The target is a secretion system C-terminal sorting domain-containing protein from Bacteroidota.

Target sequence: MKTLNTATLTRSFLTALIFLSGIAKTSAQEQARINVLPALLMSFSAANNNSAGELDWTMENQTSCKWFVIERSANANGFDSIGVVLGTNNTHSTDYSFTDNHLLSGNNYYRLRQVDMDGVSKYSKIVCVYNANIAVAEKKMQLYPNPAIATLNYTLNSPAASHATVMVYTMSGVLVIAQQQQLATGVNQQSLAISNLKSGNYFLKVVSQNGTQYDQSFVKL

Starting minibinder sequence: MEEKEKIEERLEIIKEIYEMLENVKEKEDFVPIFQKLYELYDEMSPELQKKYSELFDIFLSEEGDVPEVKKKVKEFLKELDEEFEEKIKEEK

Predicted complex (target, then binder):
Amino acid sequence: MKTLNTATLTRSFLTALIFLSGIAKTSAQEQARINVLPALLMSFSAANNNSAGELDWTMENQTSCKWFVIERSANANGFDSIGVVLGTNNTHSTDYSFTDNHLLSGNNYYRLRQVDMDGVSKYSKIVCVYNANIAVAEKKMQLYPNPAIATLNYTLNSPAASHATVMVYTMSGVLVIAQQQQLATGVNQQSLAISNLKSGNYFLKVVSQNGTQYDQSFVKL
Amino acid sequence: MEEKEKIEERLEIIKEIYEMLENVKEKEDFVPIFQKLYELYDEMSPELQKKYSELFDIFLSEEGDVPEVKKKVKEFLKELDEEFEEKIKEEK
């Protein structure tokens, strides 16, 4: 047999009175506001984790989201679309993620473009991830012809407009050419006069002020 | 030796993408296809990387309906396949 005390009965009485008053005042207006709440981006962040950009965001009140386009920029001015994550039309809090395994050297600015089913887009705030890993960028430079005689052409992809130093080393590490180069954002194609080099194996290194480094070897005939 | 095995693995990924492409019915079905193409992004030449970005933008556009995007993905895969095949020949 359970015992009841005066404190329990008093709390029940007061709760009942407050409850009745609250219901009469708020029911219709509160329901109307809840029914029209917009989809909300509750958080958006990015981090560099082991040379990968890990993007995380949380949404609430989604009713018509088609997808999120992940956009990236070296300079926060011109954004490239690098991925798409499908939306869920879930009114509960929903977490999303995207991993960018192809970070640009230096600054990586990200934003989300949320696209609704009717095609209308909304942008998120911009977040930034810094990548100091120069070794990733060296895979982006191509040299031709190889072997080369008088002129060496190279193509590289720069994440930002930047000043760069162009250096050629012997296999033993002796610097034999040093020049300055202006890089544009995106694909750069440049030429280097090498006719005065002795025949042998060399490294071409390009180092930009934004921290990006490109390395490739070539053969001089 | 390791470079040849790596290139052959990339060609297998391309074959898998062709199979995924045949099952595309709606525009959203391209999402995993572009994700898988992006796994190969660093292995593409700068010229193909630019074409990849243009292709992705066509996919995102209103003008990129399913037949048009499917056609352009197939054209891109052919160029990518040819580029990887050339690398194998050069290593013999």
């Amino acid at each position: 047999m359970k015992t009841l005390n005066t404190a329990t009965l008093t709390r029940s009485f007061l709760t009942a009175l407050i409850f009745l008053s609250g219901i009469a005042k708020t029911s219709a207006q509160e329901q109307a506001r809840i029914n029209v709440l917009p989809a909300l981006l509750m958080s958006f962040s990015a981090a560099n984790n082991n040379s990968a950009g890990e993007l995380d965001w949380t949404m609430e009140n989604q009713t018509s989201c088609k997808w999120f386009v992940i956009e990236r920029s070296a300079n926060a001015n011109g954004f490239d679309s690098i991925g798409v994550v499908l939306g869920t039309n879930n009114t509960h809090s929903t977490d999303y993620s995207f991993t960018d395994n192809h970070l640009l050297s230096g600054n990586n600015y990200y934003r989300l473009r949320q696209v609704d089913m009717d095609g209308v887009s909304k942008y998120s705030k911009i977040v930034c991830v810094y990548n100091a890993n120069i070794a990733v960028a060296e895979k982006k430079m191509q040299l031709y012809p190889n072997p080369a005689i008088a002129t060496l052409n190279y193509t590289l992809n720069s994440p930002a407009a930047s000043h760069a130093t162009v250096m050629v080393y012997t296999m033993s590490g002796v610097l034999v050419i040093a020049q300055q180069q202006q890089l544009a954002t995106g694909v750069n194609q440049q030429s280097l006069a090498i006719s005065n080099l002795k025949s042998g194996n060399y490294f071409l290194k390009v180092v930009s002020q934004n921290g990006t480094q490109y390395d490739q070897s070539f053969v001089k005939l | 030796m390791e470079e040849k095995e790596k290139i052959e693995e990339r060609l297998e990924i391309i074959k898998e993408i062709y199979e995924m492409l045949e099952n595309v019915k709606e525009k959203e079905d391209f999402v995993p296809i572009f994700q898988k193409l992006y796994e190969l992004y660093d292995e593409m030449s700068p010229e193909l990387q630019k074409k990849y970005s243009e292709l992705f933008d066509i996919f995102l556009s209103e003008e990129g309906d399913v037949p048009e995007v499917k056609k352009k993905v197939k054209e891109f895969l052919k160029e990518l396949d040819e580029e990887f095949e050339e690398k194998i020949k050069e290593e013999k």

All structures and binding changes here come from computational prediction, not measurement.

With S53→H in the binder, predicted binding gets much better. The serine, on helix 3, has no consistent contact with the target, whereas the histidine lies against target D80 and hydrogen bonds to the backbone of target S81. The longer side chain probably spans a gap that serine cannot, reaching a free backbone group on the target strand. This design becomes the baseline.

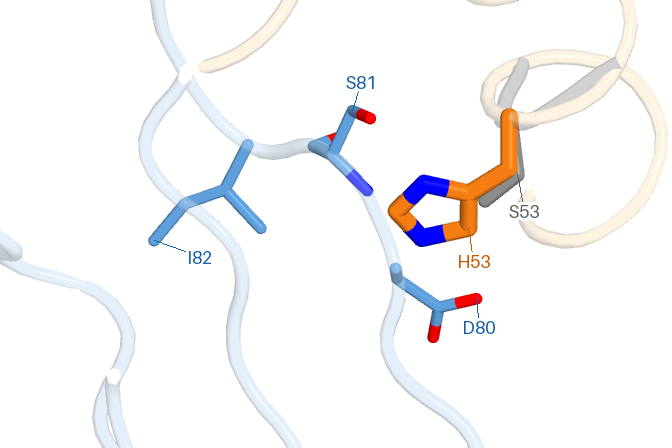
S53→H, with the old side chain in gray, the new one in orange and target D80, S81 and I82 in blue. These views use one predicted model apiece and draw its polar contacts as dashes; the discussion ignores those that don't recur across predictions.

The variant Q35→L + E62→D has much lower predicted affinity than the baseline and is dropped. On helix 2, Q35 only grazes target V84, while the leucine rests on target F98. Binder loop residue 62 makes no lasting contact in either form. I suspect position 35, since it faces the target, but this design cannot separate the two changes.

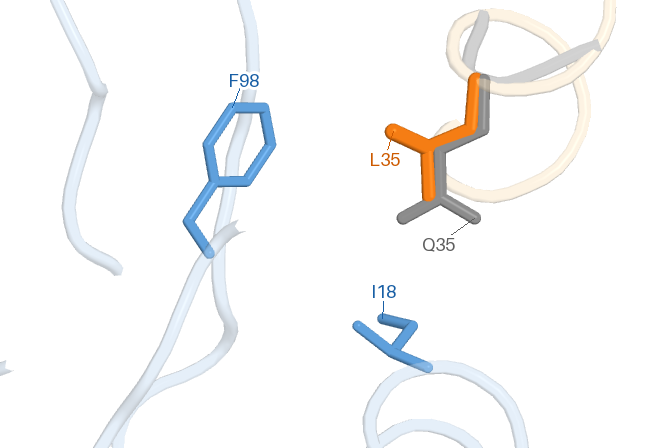
Q35→L with target I18 and F98, the old binder superposed on the new pose.

After P46→L, the binder is expected to hold the target about as tightly as the baseline does. This helix 3 proline touches target T155 in the starting design, but has no persistent contact in the baseline, and the leucine finds none either. The proline stays.

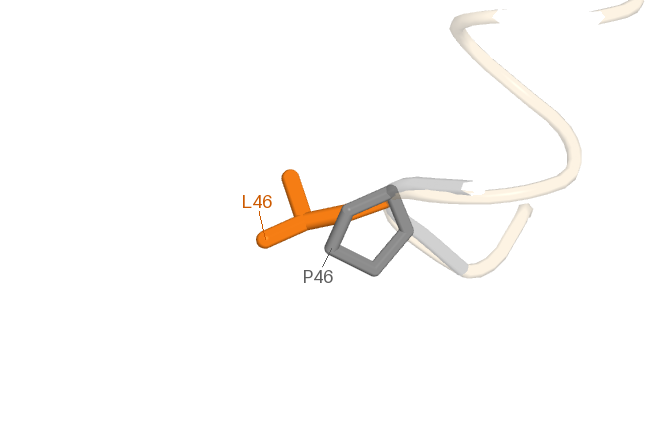
P46→L, with no target residue close enough to draw.

V31→K makes a far weaker predicted binder than the baseline. The valine, on helix 2, sits against target W67 and V84. With lysine the binder cannot be placed reliably, so there are no new contacts to interpret. A long, charged side chain is probably a poor substitute on that hydrophobic patch, and the valine is kept.

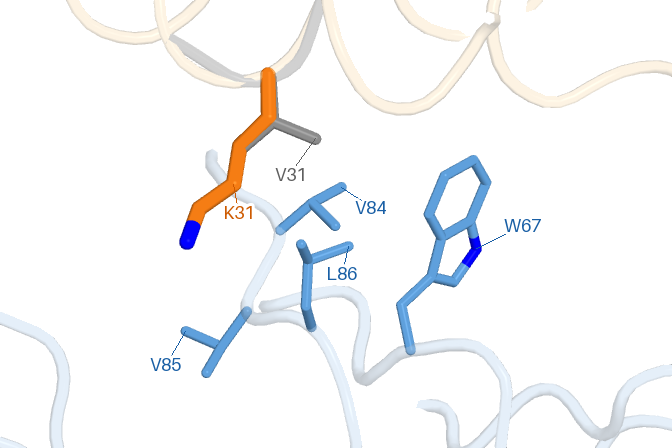
V31→K laid onto the earlier design's pose, with target W67, V84, V85 and L86.

For Y38→T, computed binding is sharply down. From helix 2, the tyrosine hydrogen bonds to target R72 and D100, lies against target I82 and H102, and makes a backbone hydrogen bond with that histidine. Threonine merely brushes H102, presumably being too short to reach the rest. Binder H53 also loses its bond to the target S81 backbone. New contacts from binder K27 to target W67 and from binder V31 to target L86 do not compensate, and the baseline stands.

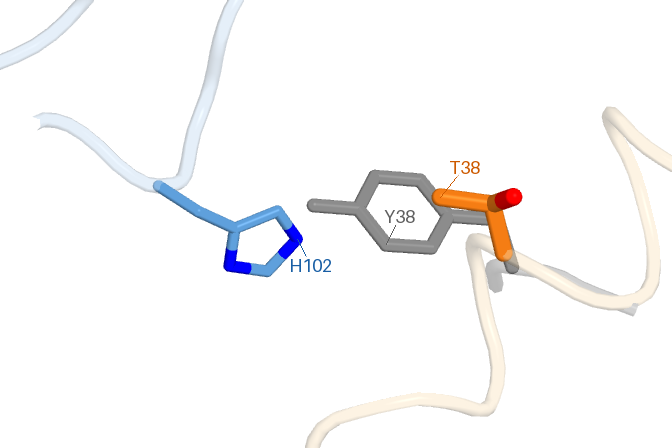
Y38→T with target H102, the old binder superposed on the new pose.

When the binder takes Q35→M + Y38→F, its modelled affinity falls steeply. Methionine trades the light touch on target V84 for contact with target G83 and F98. Phenylalanine keeps the contacts with target I82 and H102, including the backbone bond, but has no hydroxyl to bond with target R72 and D100. Leaving those charged groups without their partner is a plausible cause, although the methionine may contribute. Neither change is kept.

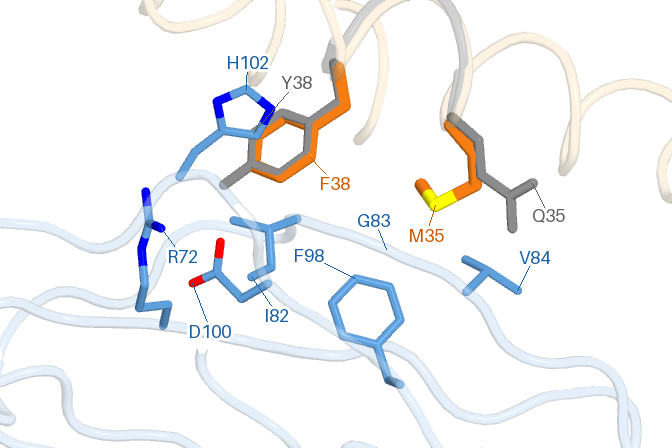
Q35→M + Y38→F with target R72, I82, G83, V84, F98, D100 and H102.

With E43→D + F56→I, predicted binding gets much better. On helix 3, F56 spreads over target S81, I82, G83 and V84, while isoleucine touches only S81 and I82. Residue 43, on helix 2, has no stable contact before or after. Elsewhere, binder K27 gains contact with target W67, and binder Y38 settles against target F98 and D100. The smaller residue at 56 may let the helices seat better on the target strands, but the gain belongs to the pair of changes, and both enter the baseline.

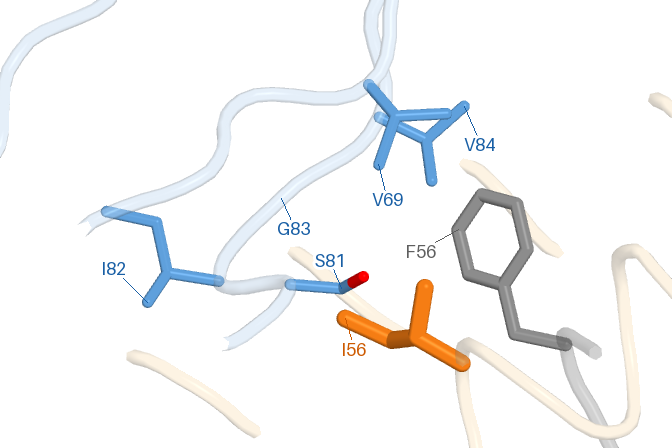
F56→I with target V69, S81, I82, G83 and V84.

The variant Y38→R + E39→Q has much lower computed affinity than this baseline. Arginine forms a salt bridge with target D100, bonds to the backbone of target I82 and T99, and keeps the F98 contact and the backbone bond with H102. However, it gives up the bond to target R72 and the ring's packing against I82, D100 and H102. Next to it on helix 2, residue 39 loses its slight contact with target H102. Binder V31 also leaves target W67, and binder Y52 loses its hold on target I82. The new polar contacts seem a poor exchange for the tyrosine's fit, though both changes could matter, and both are discarded.

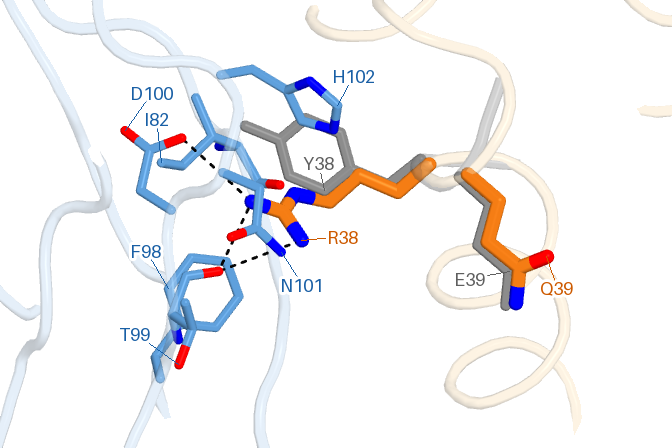
Y38→R + E39→Q with target I82, F98, T99, D100, N101 and H102, the old binder superposed on the new pose.

After Y38→E, the binder is predicted to hold the target far more loosely than the baseline does. No trustworthy arrangement of the complex emerges, so the explanation rests on chemistry. Glutamate might pair with target R72, but it removes the ring that covers target I82, F98 and H102 and would bring a negative charge near target D100. The tyrosine stays.

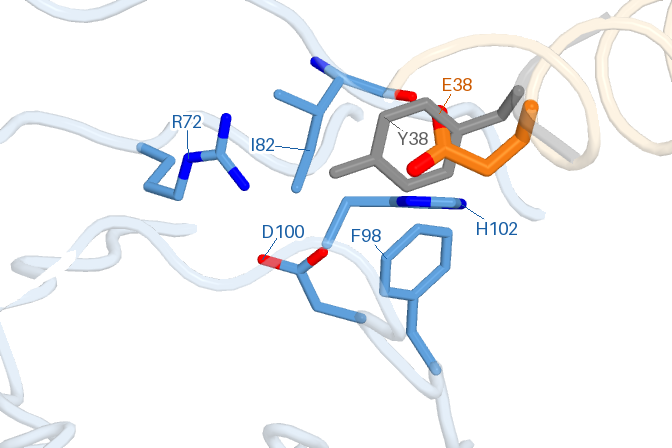
Y38→E laid onto the earlier design's pose, with target R72, I82, F98, D100 and H102.

H53→K gives a much weaker predicted binder and is set aside. Lysine still lies against target D80 and adds a salt bridge to it, but the histidine's bond to the target S81 backbone is gone. Binder Q35 gains a bond to the target V84 backbone, while binder V31 loses target W67. Since serine also lacks the S81 bond, I infer that this bond is worth more here than a complementary charge.

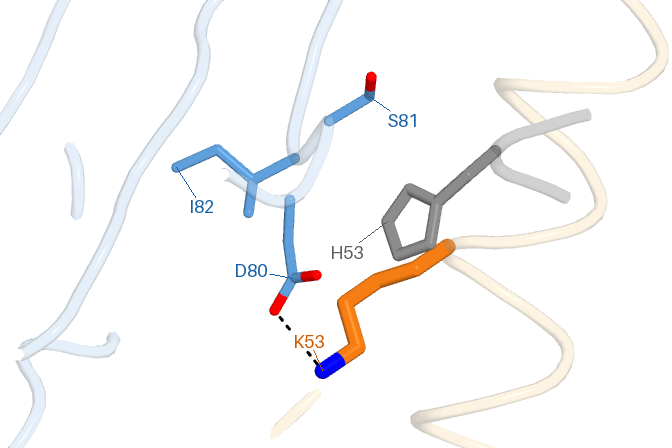
H53→K with target D80, S81 and I82.

For K6→R, computed binding is flat. Neither side chain engages the target from this helix 1 position, and the positive charge is preserved. The baseline keeps its lysine.

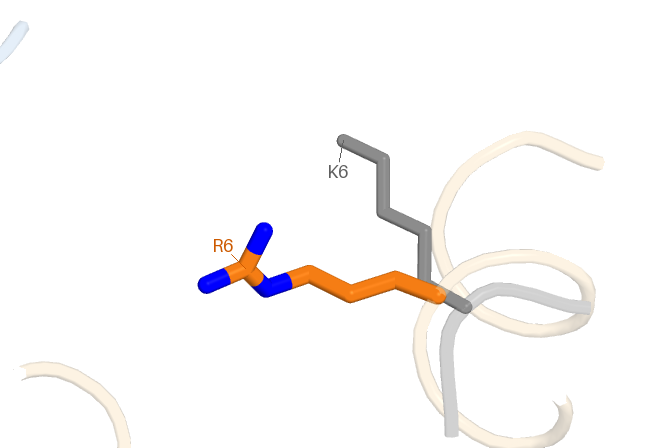
K6→R, with no target residue within drawing distance.

When the binder takes D42→N + D57→S, its expected affinity falls. On helix 2, asparagine touches and hydrogen bonds to target H102 just as aspartate does. On helix 3, serine loses the hydrogen bond that D57 makes to target S81, and binder V31 also slips off target W67. The missing S81 bond is a likely contributor, though the removal of negative charge at either site could also count. The pair is not retained.

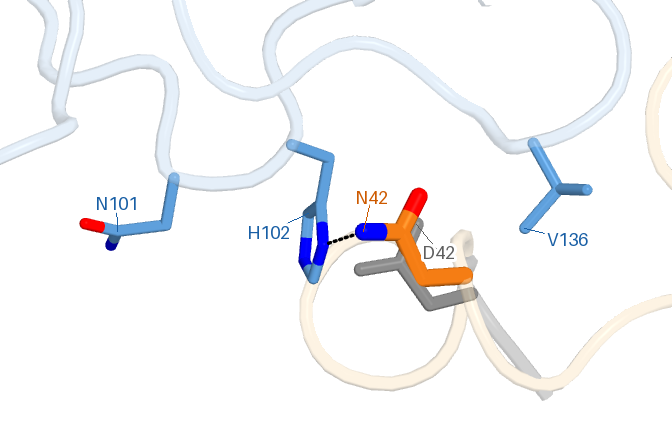
D42→N with target N101, H102 and V136.

With K50→R + E90→A, predicted binding stays about where it was. These positions, on helices 3 and 4, have no sustained contact with the target before or after, and the baseline is unchanged.

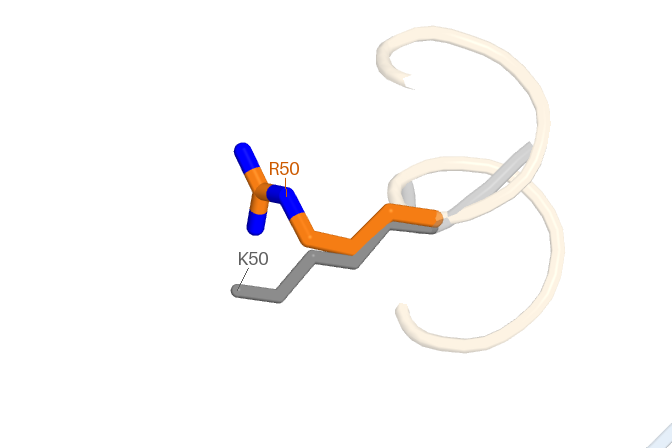
K50→R, with no target residue near enough to show.

The variant F59→L has a modelled affinity similar to the baseline's. The helix 3 phenylalanine touches target W67 and V84. Leucine keeps only W67, and binder E28 loses its own contact with that tryptophan. An aliphatic side chain appears to serve about as well as a ring here, but F59 is carried forward.

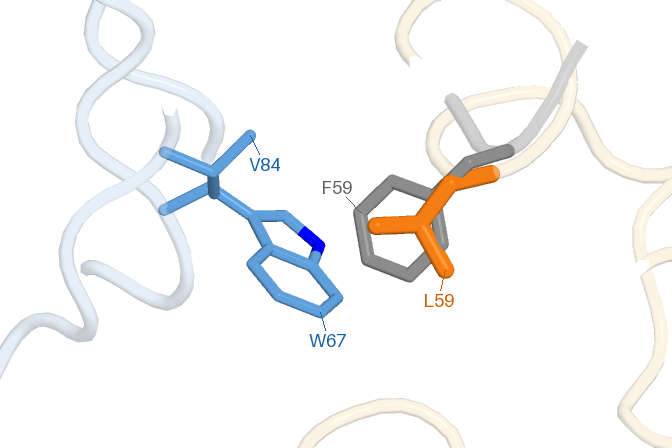
F59→L with target W67 and V84.

After Y41→D + H53→N, the binder is expected to hold on more loosely than the baseline does. Asparagine reproduces the histidine's contact with target D80 and its bond to the target S81 backbone. On helix 2, Y41 leans on target H102, whereas aspartate only skims N101 and H102. Binder K27 and V31 also lose target W67, and binder Y38 loses target I82. This points toward the lost ring at 41 without clearing the asparagine, and neither change is adopted.

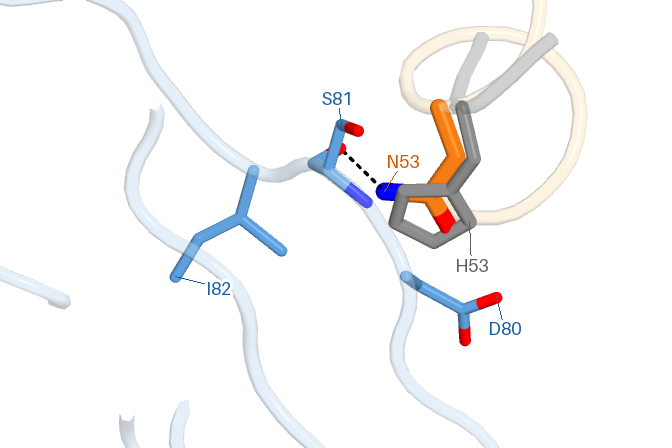
H53→N with target D80, S81 and I82.

On its own, E62→D gives a predicted binder about as effective as the baseline, so E62 stays. Neither acid makes a regular target contact from this loop. That supports leucine 35 as the cause of the earlier loss with Q35→L + E62→D, although the baseline has changed since then.

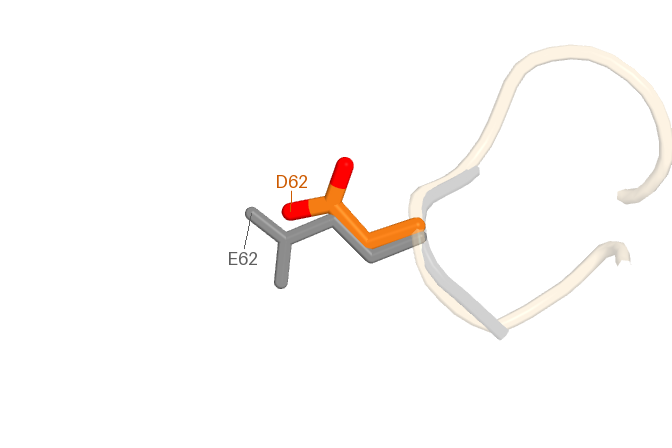
E62→D, the old binder superposed on the new pose, with no target residue close enough to draw.

For E90→A + K92→Q, computed binding is essentially level. Residue 90 on helix 4 and residue 92 at the binder's tail form no dependable target contacts in either version, so their charges probably matter little to the interface. Neither change is kept.

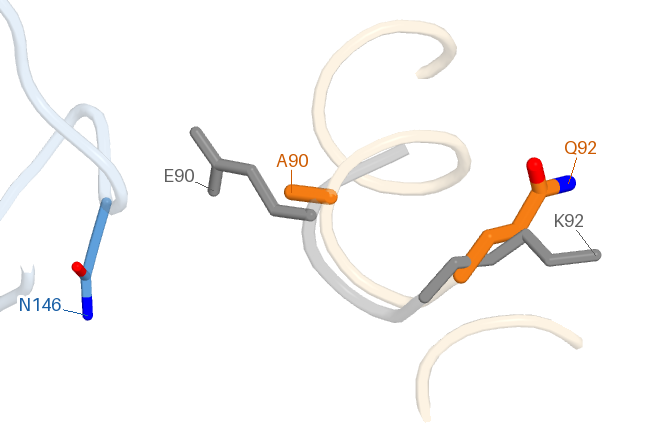
E90→A + K92→Q with target N146, the old binder superposed on the new pose.

The best design overall is S53→H + E43→D + F56→I, which has a confidently modelled interface and is predicted to bind far better than the start.

Final sequence: MEEKEKIEERLEIIKEIYEMLENVKEKEDFVPIFQKLYELYDDMSPELQKKYHELIDIFLSEEGDVPEVKKKVKEFLKELDEEFEEKIKEEK

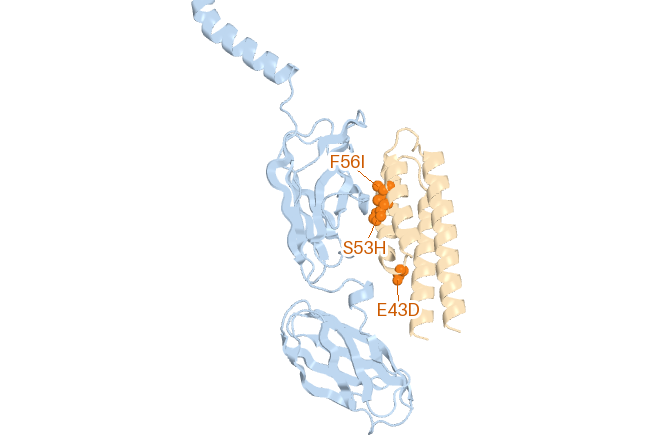
The final complex, with the target in pale blue, the binder in pale orange and the side chains of S53→H, E43→D and F56→I as orange spheres.

The predictions favor a binder that lays helices 2 and 3 across the target's strands and the loop bearing H102. Binder position 38 wants tyrosine, whose ring meets target I82, F98 and H102 while its hydroxyl can bond to R72 and D100. Every design that replaces it fares far worse. Position 53 favors histidine, apparently for its bond to the target S81 backbone. Around target W67, the preference is for hydrophobic side chains, with valine at binder position 31 and either phenylalanine or leucine at 59.

Paired changes give less certain support for binder I56 together with D43, and for keeping Q35, Y41 and D42 on helix 2 and D57 on helix 3. Of these, Y41 and D42 meet target H102, and D57 bonds to target S81. The changes tried at binder positions 6, 46, 50, 62, 90 and 92 make little difference. Above all, the predictions argue against lysine at 31, against losing the tyrosine at 38, and against trading the existing hydrogen bonds at 38 or 53 for a salt bridge to a nearby target aspartate.